# Mutating a nanobody against a DUF1971 protein

The target was a DUF1971 domain-containing protein from Acetobacteraceae: MKPYRITSEFNEITLPAGLRQRHATKAGVWAVIRILEGTATLVYVDTGEVRHLTPCEPGLIKPEQTHYLKLSGLVRLKLEFYDSDPVHSL

The starting binder was this nanobody: EVQLLESGGGEVQPGGSLRLSCAASGFTLGKDQLSWYRQAPGKQREWVSVIDSRGIIDYAESVKGRFTISRDNAKNTLYLQMSSLRAEDTAVYYCVRVSYPGGSPDEVPEVYWGQGTLVTVKP

In silico complex, binder last:
Amino acid sequence: MKPYRITSEFNEITLPAGLRQRHATKAGVWAVIRILEGTATLVYVDTGEVRHLTPCEPGLIKPEQTHYLKLSGLVRLKLEFYDSDPVHSL
Amino acid sequence: EVQLLESGGGEVQPGGSLRLSCAASGFTLGKDQLSWYRQAPGKQREWVSVIDSRGIIDYAESVKGRFTISRDNAKNTLYLQMSSLRAEDTAVYYCVRVSYPGGSPDEVPEVYWGQGTLVTVKP
Repeated sequence: MKPYRITSEFNEITLPAGLRQRHATKAGVWAVIRILEGTATLVYVDTGEVRHLTPCEPGLIKPEQTHYLKLSGLVRLKLEFYDSDPVHSL
Repeated sequence: EVQLLESGGGEVQPGGSLRLSCAASGFTLGKDQLSWYRQAPGKQREWVSVIDSRGIIDYAESVKGRFTISRDNAKNTLYLQMSSLRAEDTAVYYCVRVSYPGGSPDEVPEVYWGQGTLVTVKP
């Protein structure tokens, strides 16, 4: 399974500000946050769950799942978007 | 040529206020993501605040409630209003522009830094 869209790499300077605030993917759209270097914190607003993402620990976003990222330091990351559940591609 | 020129730095007593300005040239300021960063002597650069073209604003926890980012598109100028200043706010403050070519995050972003303005909070 392959994503239908991959962003460029972002770092702590270039991360779009919208990803730091509560938002969600559209219906039918999964996203995977892949850390290339450093760490980031992913907060799922609906459950209150907090995930600490690392290069070995990607973040999964389900369709319409409200979330945001918190950054505390240096990071490189990218986002992948899927039109079906990517859990077996992680 | 894209340029960012910070001003408004200086010495201030603890608890005081300063307003930093960043005059932009070579681009229309309101269409980009704009940030303030600071670097204290001997420390790594630290993100302070961001404002994007849609007016989405965020702050580092260390400055929330004390600093306000804003922009004036008619003057092509970004501002940082700082209040309740503390010794730990002493740093060189930088204006930073992030441009997404073609308006798409699928393309590599371009980053432009100002030269910085020094803020010193006296003991």

The site ran from target Arg5 to Gln21, covering a bit of strand, a long loop and a helix beginning at Ala17. The nanobody's CDR3 lay along the strand and loop, CDR1 met the start of the helix, and CDR2 faced the helix itself. Framework residues Tyr37 and Trp113 touched target Ile13.

All structures and outcomes here came from model predictions rather than experiments. Residues are numbered sequentially along each chain, not by an antibody scheme. Each step mutated the best nanobody so far, called the reference, and was compared with it.

## Step 1: P105Y

P105Y, in CDR3, was predicted to improve binding. The proline had touched target Phe10 and formed backbone hydrogen bonds with Ser8. Tyrosine kept these and also reached target Thr7 and Pro16, while binder Tyr100 gained contact with Phe10. The broad ring probably covered this largely nonpolar patch better. This variant became the reference.

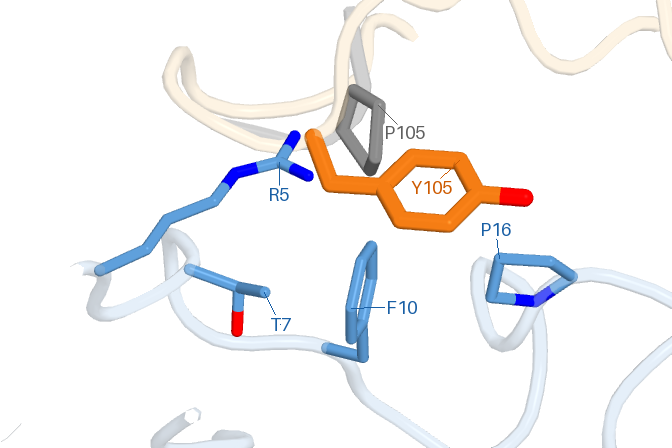
P105Y near target Thr7, Phe10 and Pro16, with the old side chain gray, the new one orange and target residues blue. Throughout, dashed lines are the polar contacts of just the one model drawn; the text counts only contacts that most of the models share.

## Step 2: V111Y

The predicted effect of V111Y was strongly negative. This CDR3 valine had rested against target Ile13, and with tyrosine the nanobody could not be placed reliably. The space there may be too small for an aromatic ring.

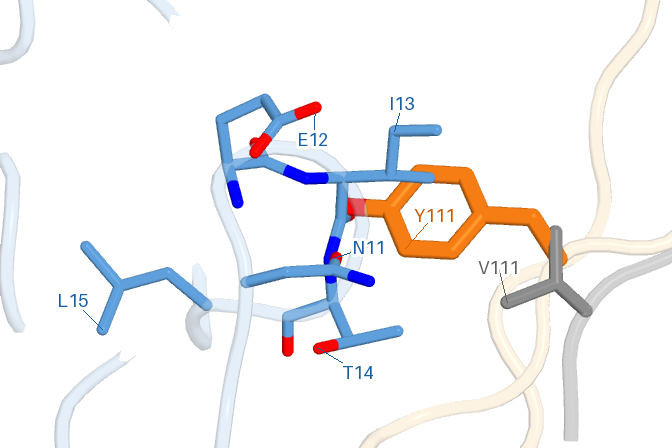
V111Y overlaid on the reference pose, beside target Glu12, Ile13 and Thr14.

## Step 3: Y105R

Y105R gave a poorer predicted binder. Arginine preserved the backbone hydrogen bonds to target Ser8 but lost the ring's contacts with Thr7, Phe10 and Pro16. A flexible, charged side chain apparently suited that patch less well.

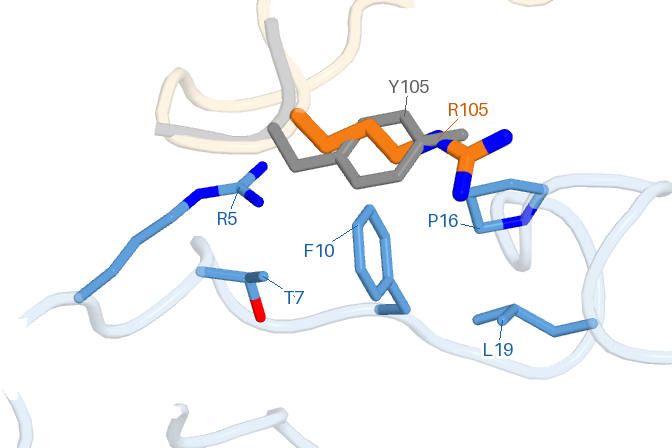
Y105R with target Thr7, Phe10 and Pro16.

## Step 4: Y105L + D106L + P109Y

Together, Y105L + D106L + P109Y were predicted to impair binding severely. They replaced the ring at 105, an aspartate salt-bridged to target Arg5, and a proline lying against target Phe10 and Thr14. No dependable complex emerged, and the three CDR3 changes could not be judged separately.

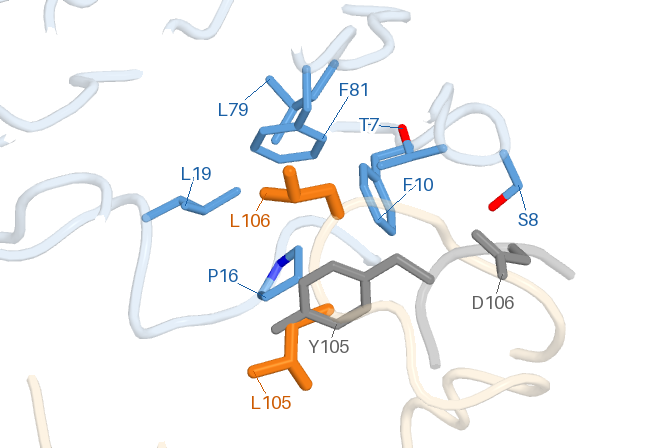
Y105L + D106L overlaid on the reference pose, near target Ser8, Phe10 and Pro16.

## Step 5: Y100N

With Y100N, the nanobody was far less likely to bind, by the model. Tyr100 in CDR3 had contacted target Phe10 and Pro16 and hydrogen-bonded to the Thr14 backbone. The variant's placement was uncertain, but asparagine is probably too short and polar to do both jobs.

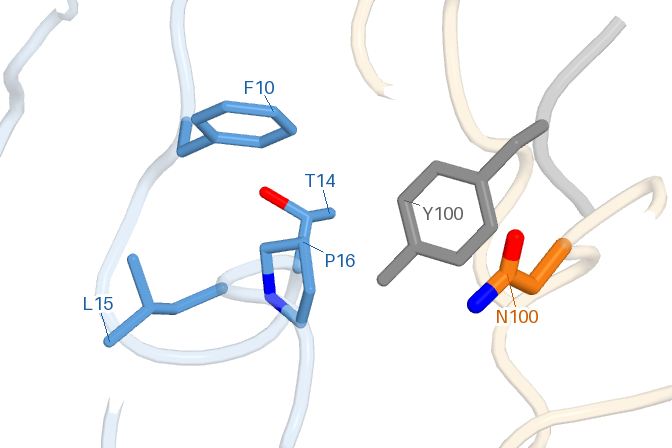
Y100N beside target Phe10, Thr14 and Pro16.

## Step 6: Y100L + Y105R

Y100L + Y105R was predicted to be highly deleterious. Both rings that had covered target Phe10 and Pro16 were gone, and the model found no convincing arrangement. The drop exceeded that for Y105R alone, suggesting that leucine was a poor substitute at 100.

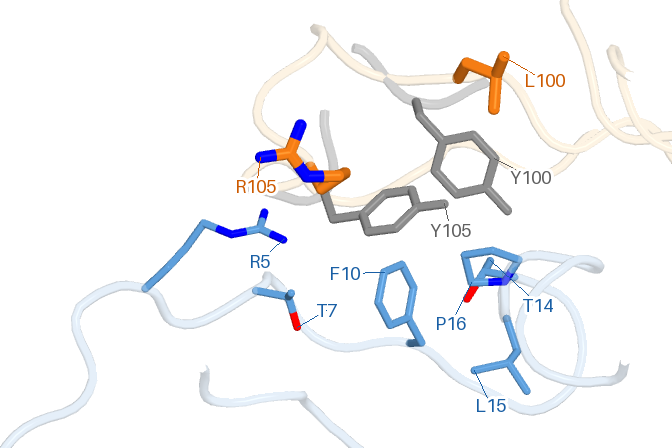
Y100L + Y105R around target Phe10, Thr14 and Pro16.

## Step 7: Y100L + D106Q

Y100L + D106Q had a negative predicted effect. Leucine only grazed target Phe10, losing the Pro16 contact and the Thr14 hydrogen bond. Glutamine stayed against target Arg5 but, being neutral, formed no salt bridge. This step alone could not separate the two effects.

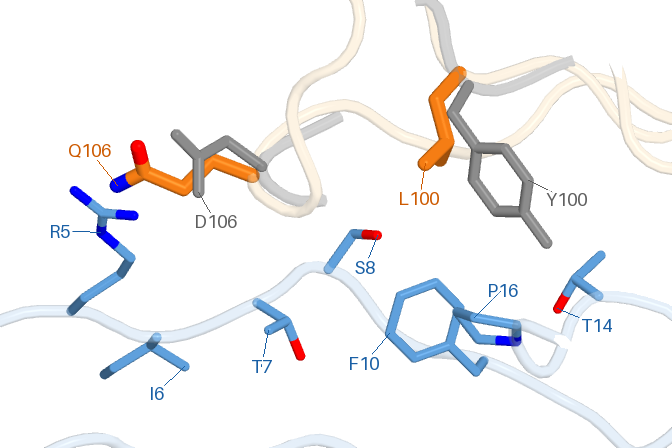
Y100L + D106Q with target Arg5, Phe10 and Thr14.

## Step 8: Y100L + S104Y

Y100L + S104Y made a much poorer predicted binder. Ser104 in CDR3 had only brushed target Arg5, and neither new side chain held a lasting target contact. Binder Asp106 also lost its salt bridge. A tyrosine elsewhere in the loop evidently did not replace the one at 100.

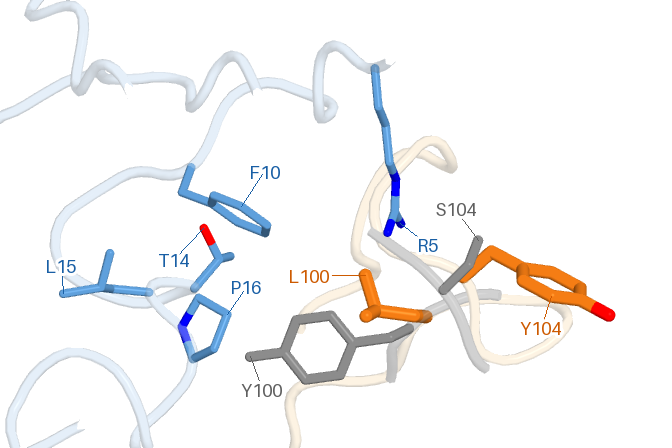
Y100L + S104Y with target Arg5, Phe10 and Pro16.

## Step 9: Q33W + V96W + V98W

For Q33W + V96W + V98W, the predicted effect was sharply negative. Gln33 in CDR1 had hydrogen-bonded to the target backbone at Leu15 and Ala17. In CDR3, Val98 had met target Ile13 and Thr14, while Val96 skimmed Ile13. The resulting complex was unreliable, perhaps because three tryptophans overcrowded this area.

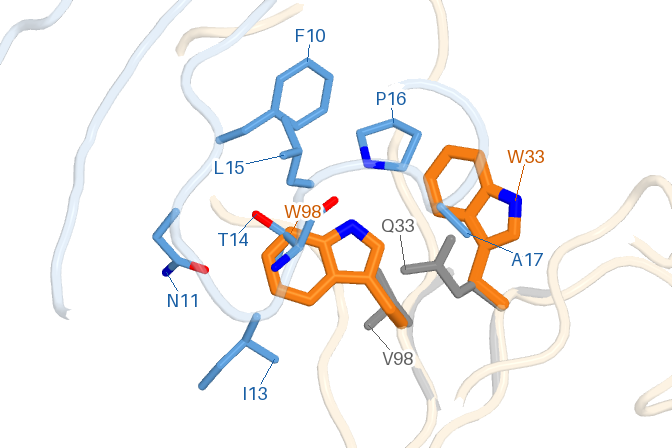
Q33W + V98W overlaid on the reference pose, near target Ile13, Thr14 and Ala17.

## Step 10: D58E + Y100F + P109V

D58E + Y100F + P109V was predicted to impair binding. In CDR2, the longer glutamate made fuller contact with target Arg20 and Gln21. However, phenylalanine lacked the hydroxyl for bonding to target Thr14, and both CDR3 replacements lost target Phe10. Those losses plausibly outweighed the gains.

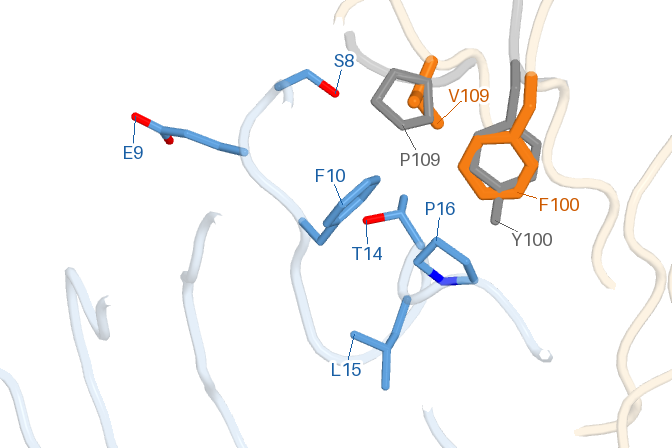
Y100F + P109V near target Phe10, Thr14 and Pro16.

## Step 11: Q33I + I57T

By the model, Q33I + I57T left the nanobody much less likely to bind. Isoleucine cannot form glutamine's side-chain hydrogen bonds, whereas Ile57 in CDR2 had bonded to target Gln21 through its own backbone. Without a trustworthy structure, the cause stayed open.

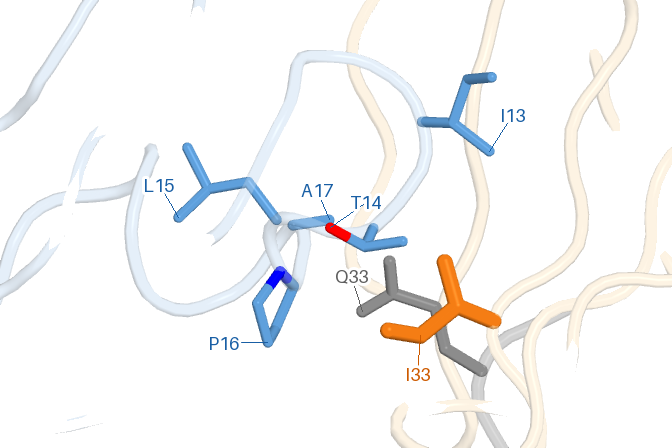
Q33I beside target Leu15, Pro16 and Ala17.

## Step 12: D106L + E107D

D106L + E107D was predicted to be strongly deleterious. Leucine replaced the salt bridge to target Arg5 with simple contact, while position 107 kept its backbone hydrogen bond to target Ser8. A greasy side chain may suit the charged arginine poorly, but the contacts did not fully explain so large a drop.

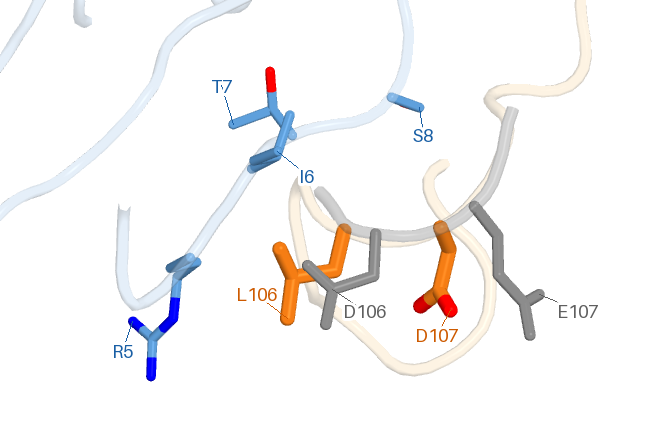
D106L + E107D alongside target Arg5 and Ser8.

## Step 13: E107Y + V108P

E107Y + V108P produced a better predicted binder. Position 107 still bonded through its backbone to target Ser8, which position 108 still only brushed. Elsewhere, framework Trp47 gained contact with target Arg20. The unchanged local contacts offered no explanation, though proline may have stiffened CDR3 helpfully. Both mutations entered the reference.

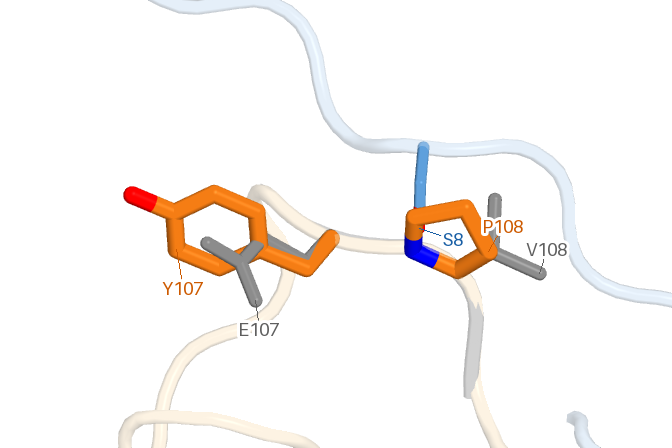
E107Y + V108P next to target Ser8.

## Step 14: Q33P + D58R + P109Y

Q33P + D58R + P109Y was predicted to impair binding greatly. The mutations removed binder Gln33's hydrogen-bonding amide, put a positive charge near target Arg20, and added bulk beside target Phe10 and Thr14. Any of these could have hurt, and the modelled complex was too uncertain to tell which.

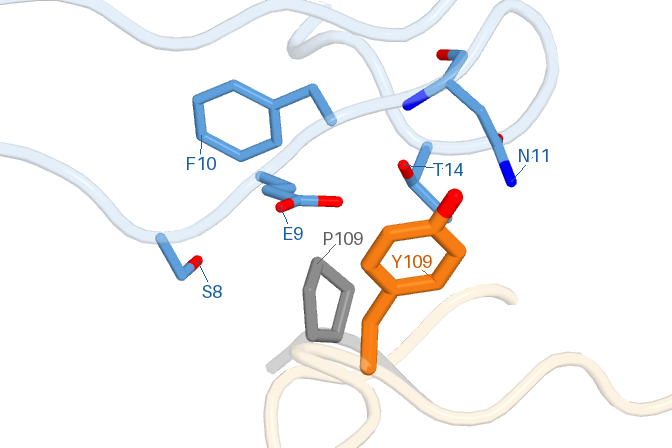
P109Y overlaid on the reference pose, near target Phe10 and Thr14.

## Step 15: L34M + I56L + D106Q

The predicted effect of L34M + I56L + D106Q was positive. Position 34 in CDR1 had no persistent target contact before or after. Leu56 in CDR2 kept target Gln21 but lost Ala17, and Gln106 gave up the salt bridge to target Arg5.

Elsewhere, binder Asp58 settled against target Gln21 and binder Tyr105 reached target Leu19, while binder Gln33 lost much of its contact. A small shift across the site may have helped, although no single mutation could be credited. All three were carried into the reference.

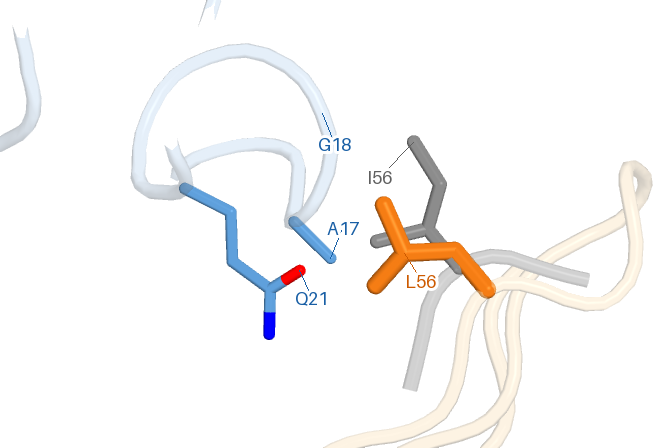
I56L beside target Ala17, Gly18 and Gln21.

## Step 16: V96L + Y107L

V96L + Y107L was predicted to be neutral. Position 96 remained at the fringe of target Ile13, which binder Tyr37 and Val111 no longer contacted. Leu107 kept the backbone hydrogen bond to target Ser8, suggesting that the ring was dispensable. The reference was retained.

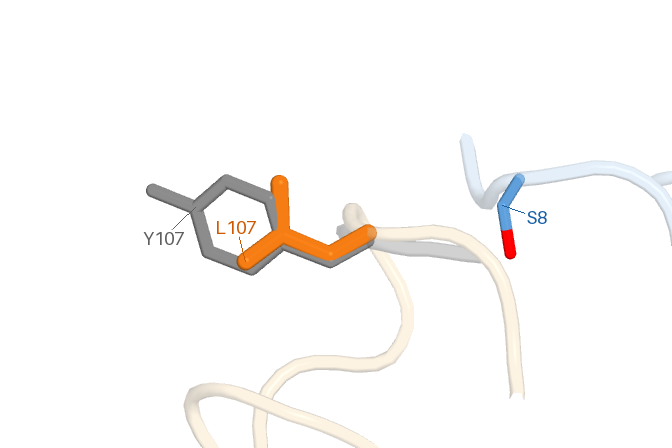
Y107L next to target Ser8.

## Step 17: L56N + Y100R

L56N + Y100R yielded a far poorer predicted binder. Asparagine touched target Ala17 as well as Gln21. Arginine retained tyrosine's interactions with target Thr14 and Pro16, but both it and binder Pro109 lost target Phe10. Uncovering that ring may have been costly, though neither mutation was tested alone.

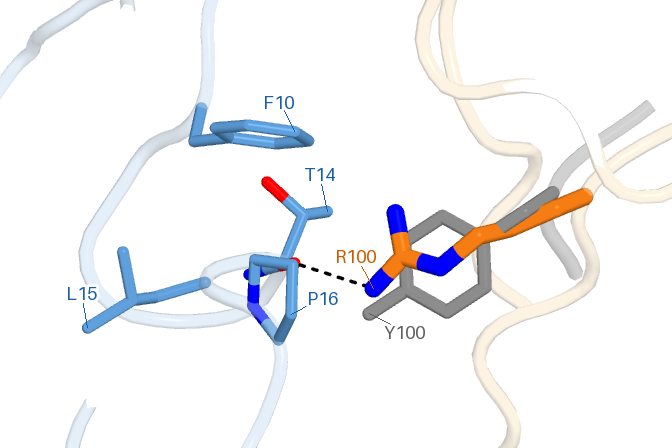
Y100R with target Phe10, Thr14 and Pro16.

## Step 18: L56I + Y107K

L56I + Y107K left predicted binding about unchanged. Isoleucine regained target Ala17, and lysine preserved the backbone hydrogen bond to target Ser8. Binder Gln33 recovered its earlier contacts, but Asp58 lost target Gln21 and Tyr105 lost target Leu19. These changes seemed to cancel, and the reference stood.

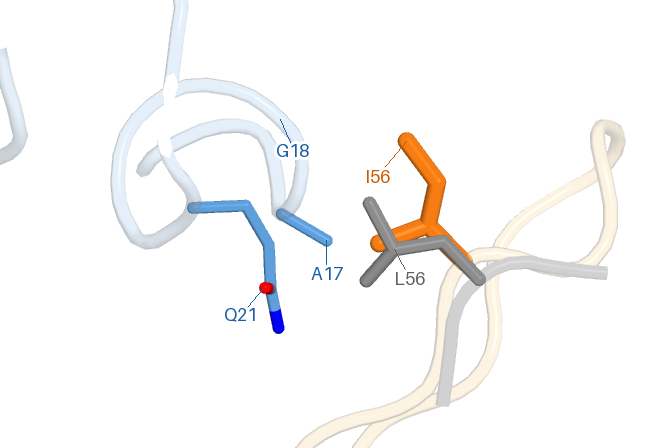
L56I beside target Ala17, Gly18 and Gln21.

## The final design

The best design came from step 15 and carried L34M + I56L + P105Y + D106Q + E107Y + V108P. It was a far better predicted binder than the start, with a confidently modelled interface.

Its sequence was: EVQLLESGGGEVQPGGSLRLSCAASGFTLGKDQMSWYRQAPGKQREWVSVIDSRGLIDYAESVKGRFTISRDNAKNTLYLQMSSLRAEDTAVYYCVRVSYPGGSYQYPPEVYWGQGTLVTVKP

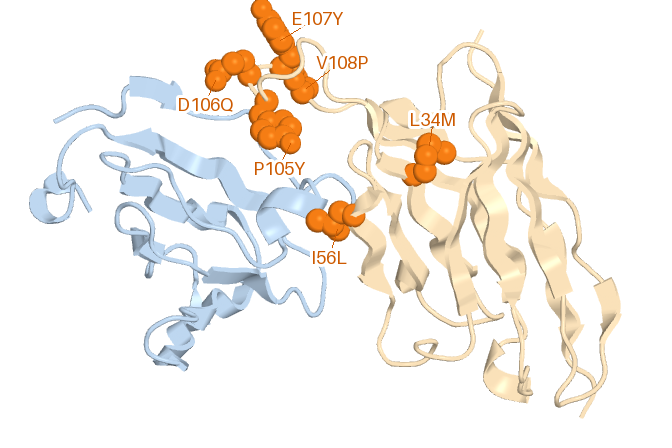
The final complex, with the target pale blue, the nanobody pale orange and side chains differing from the start as orange spheres.

## What this target wants from a binder

The predictions favored tyrosines at binder positions 100 and 105, covering target Phe10 and Pro16, with Tyr100 also bonding to the Thr14 backbone. Around them, compact Val98, Pro109 and Val111 and the framework aromatics Tyr37 and Trp113 met the target loop at Ile13 and Thr14. At the target helix, the favored binder offered hydrogen bonds from Gln33 and Asp58, and aliphatic side chains at 50 and 56.

Target Ser8 was held by the binder backbone at 105 and 107, and several side chains were tolerated at 107. Position 106 did not need a salt bridge in the final design, although both combinations with leucine there fared badly.

The predictions argued against replacing Tyr100 or Tyr105, or putting a bulky ring at 111. Replacing Gln33 or Pro109 was also disfavored, though that evidence came only from combined mutations.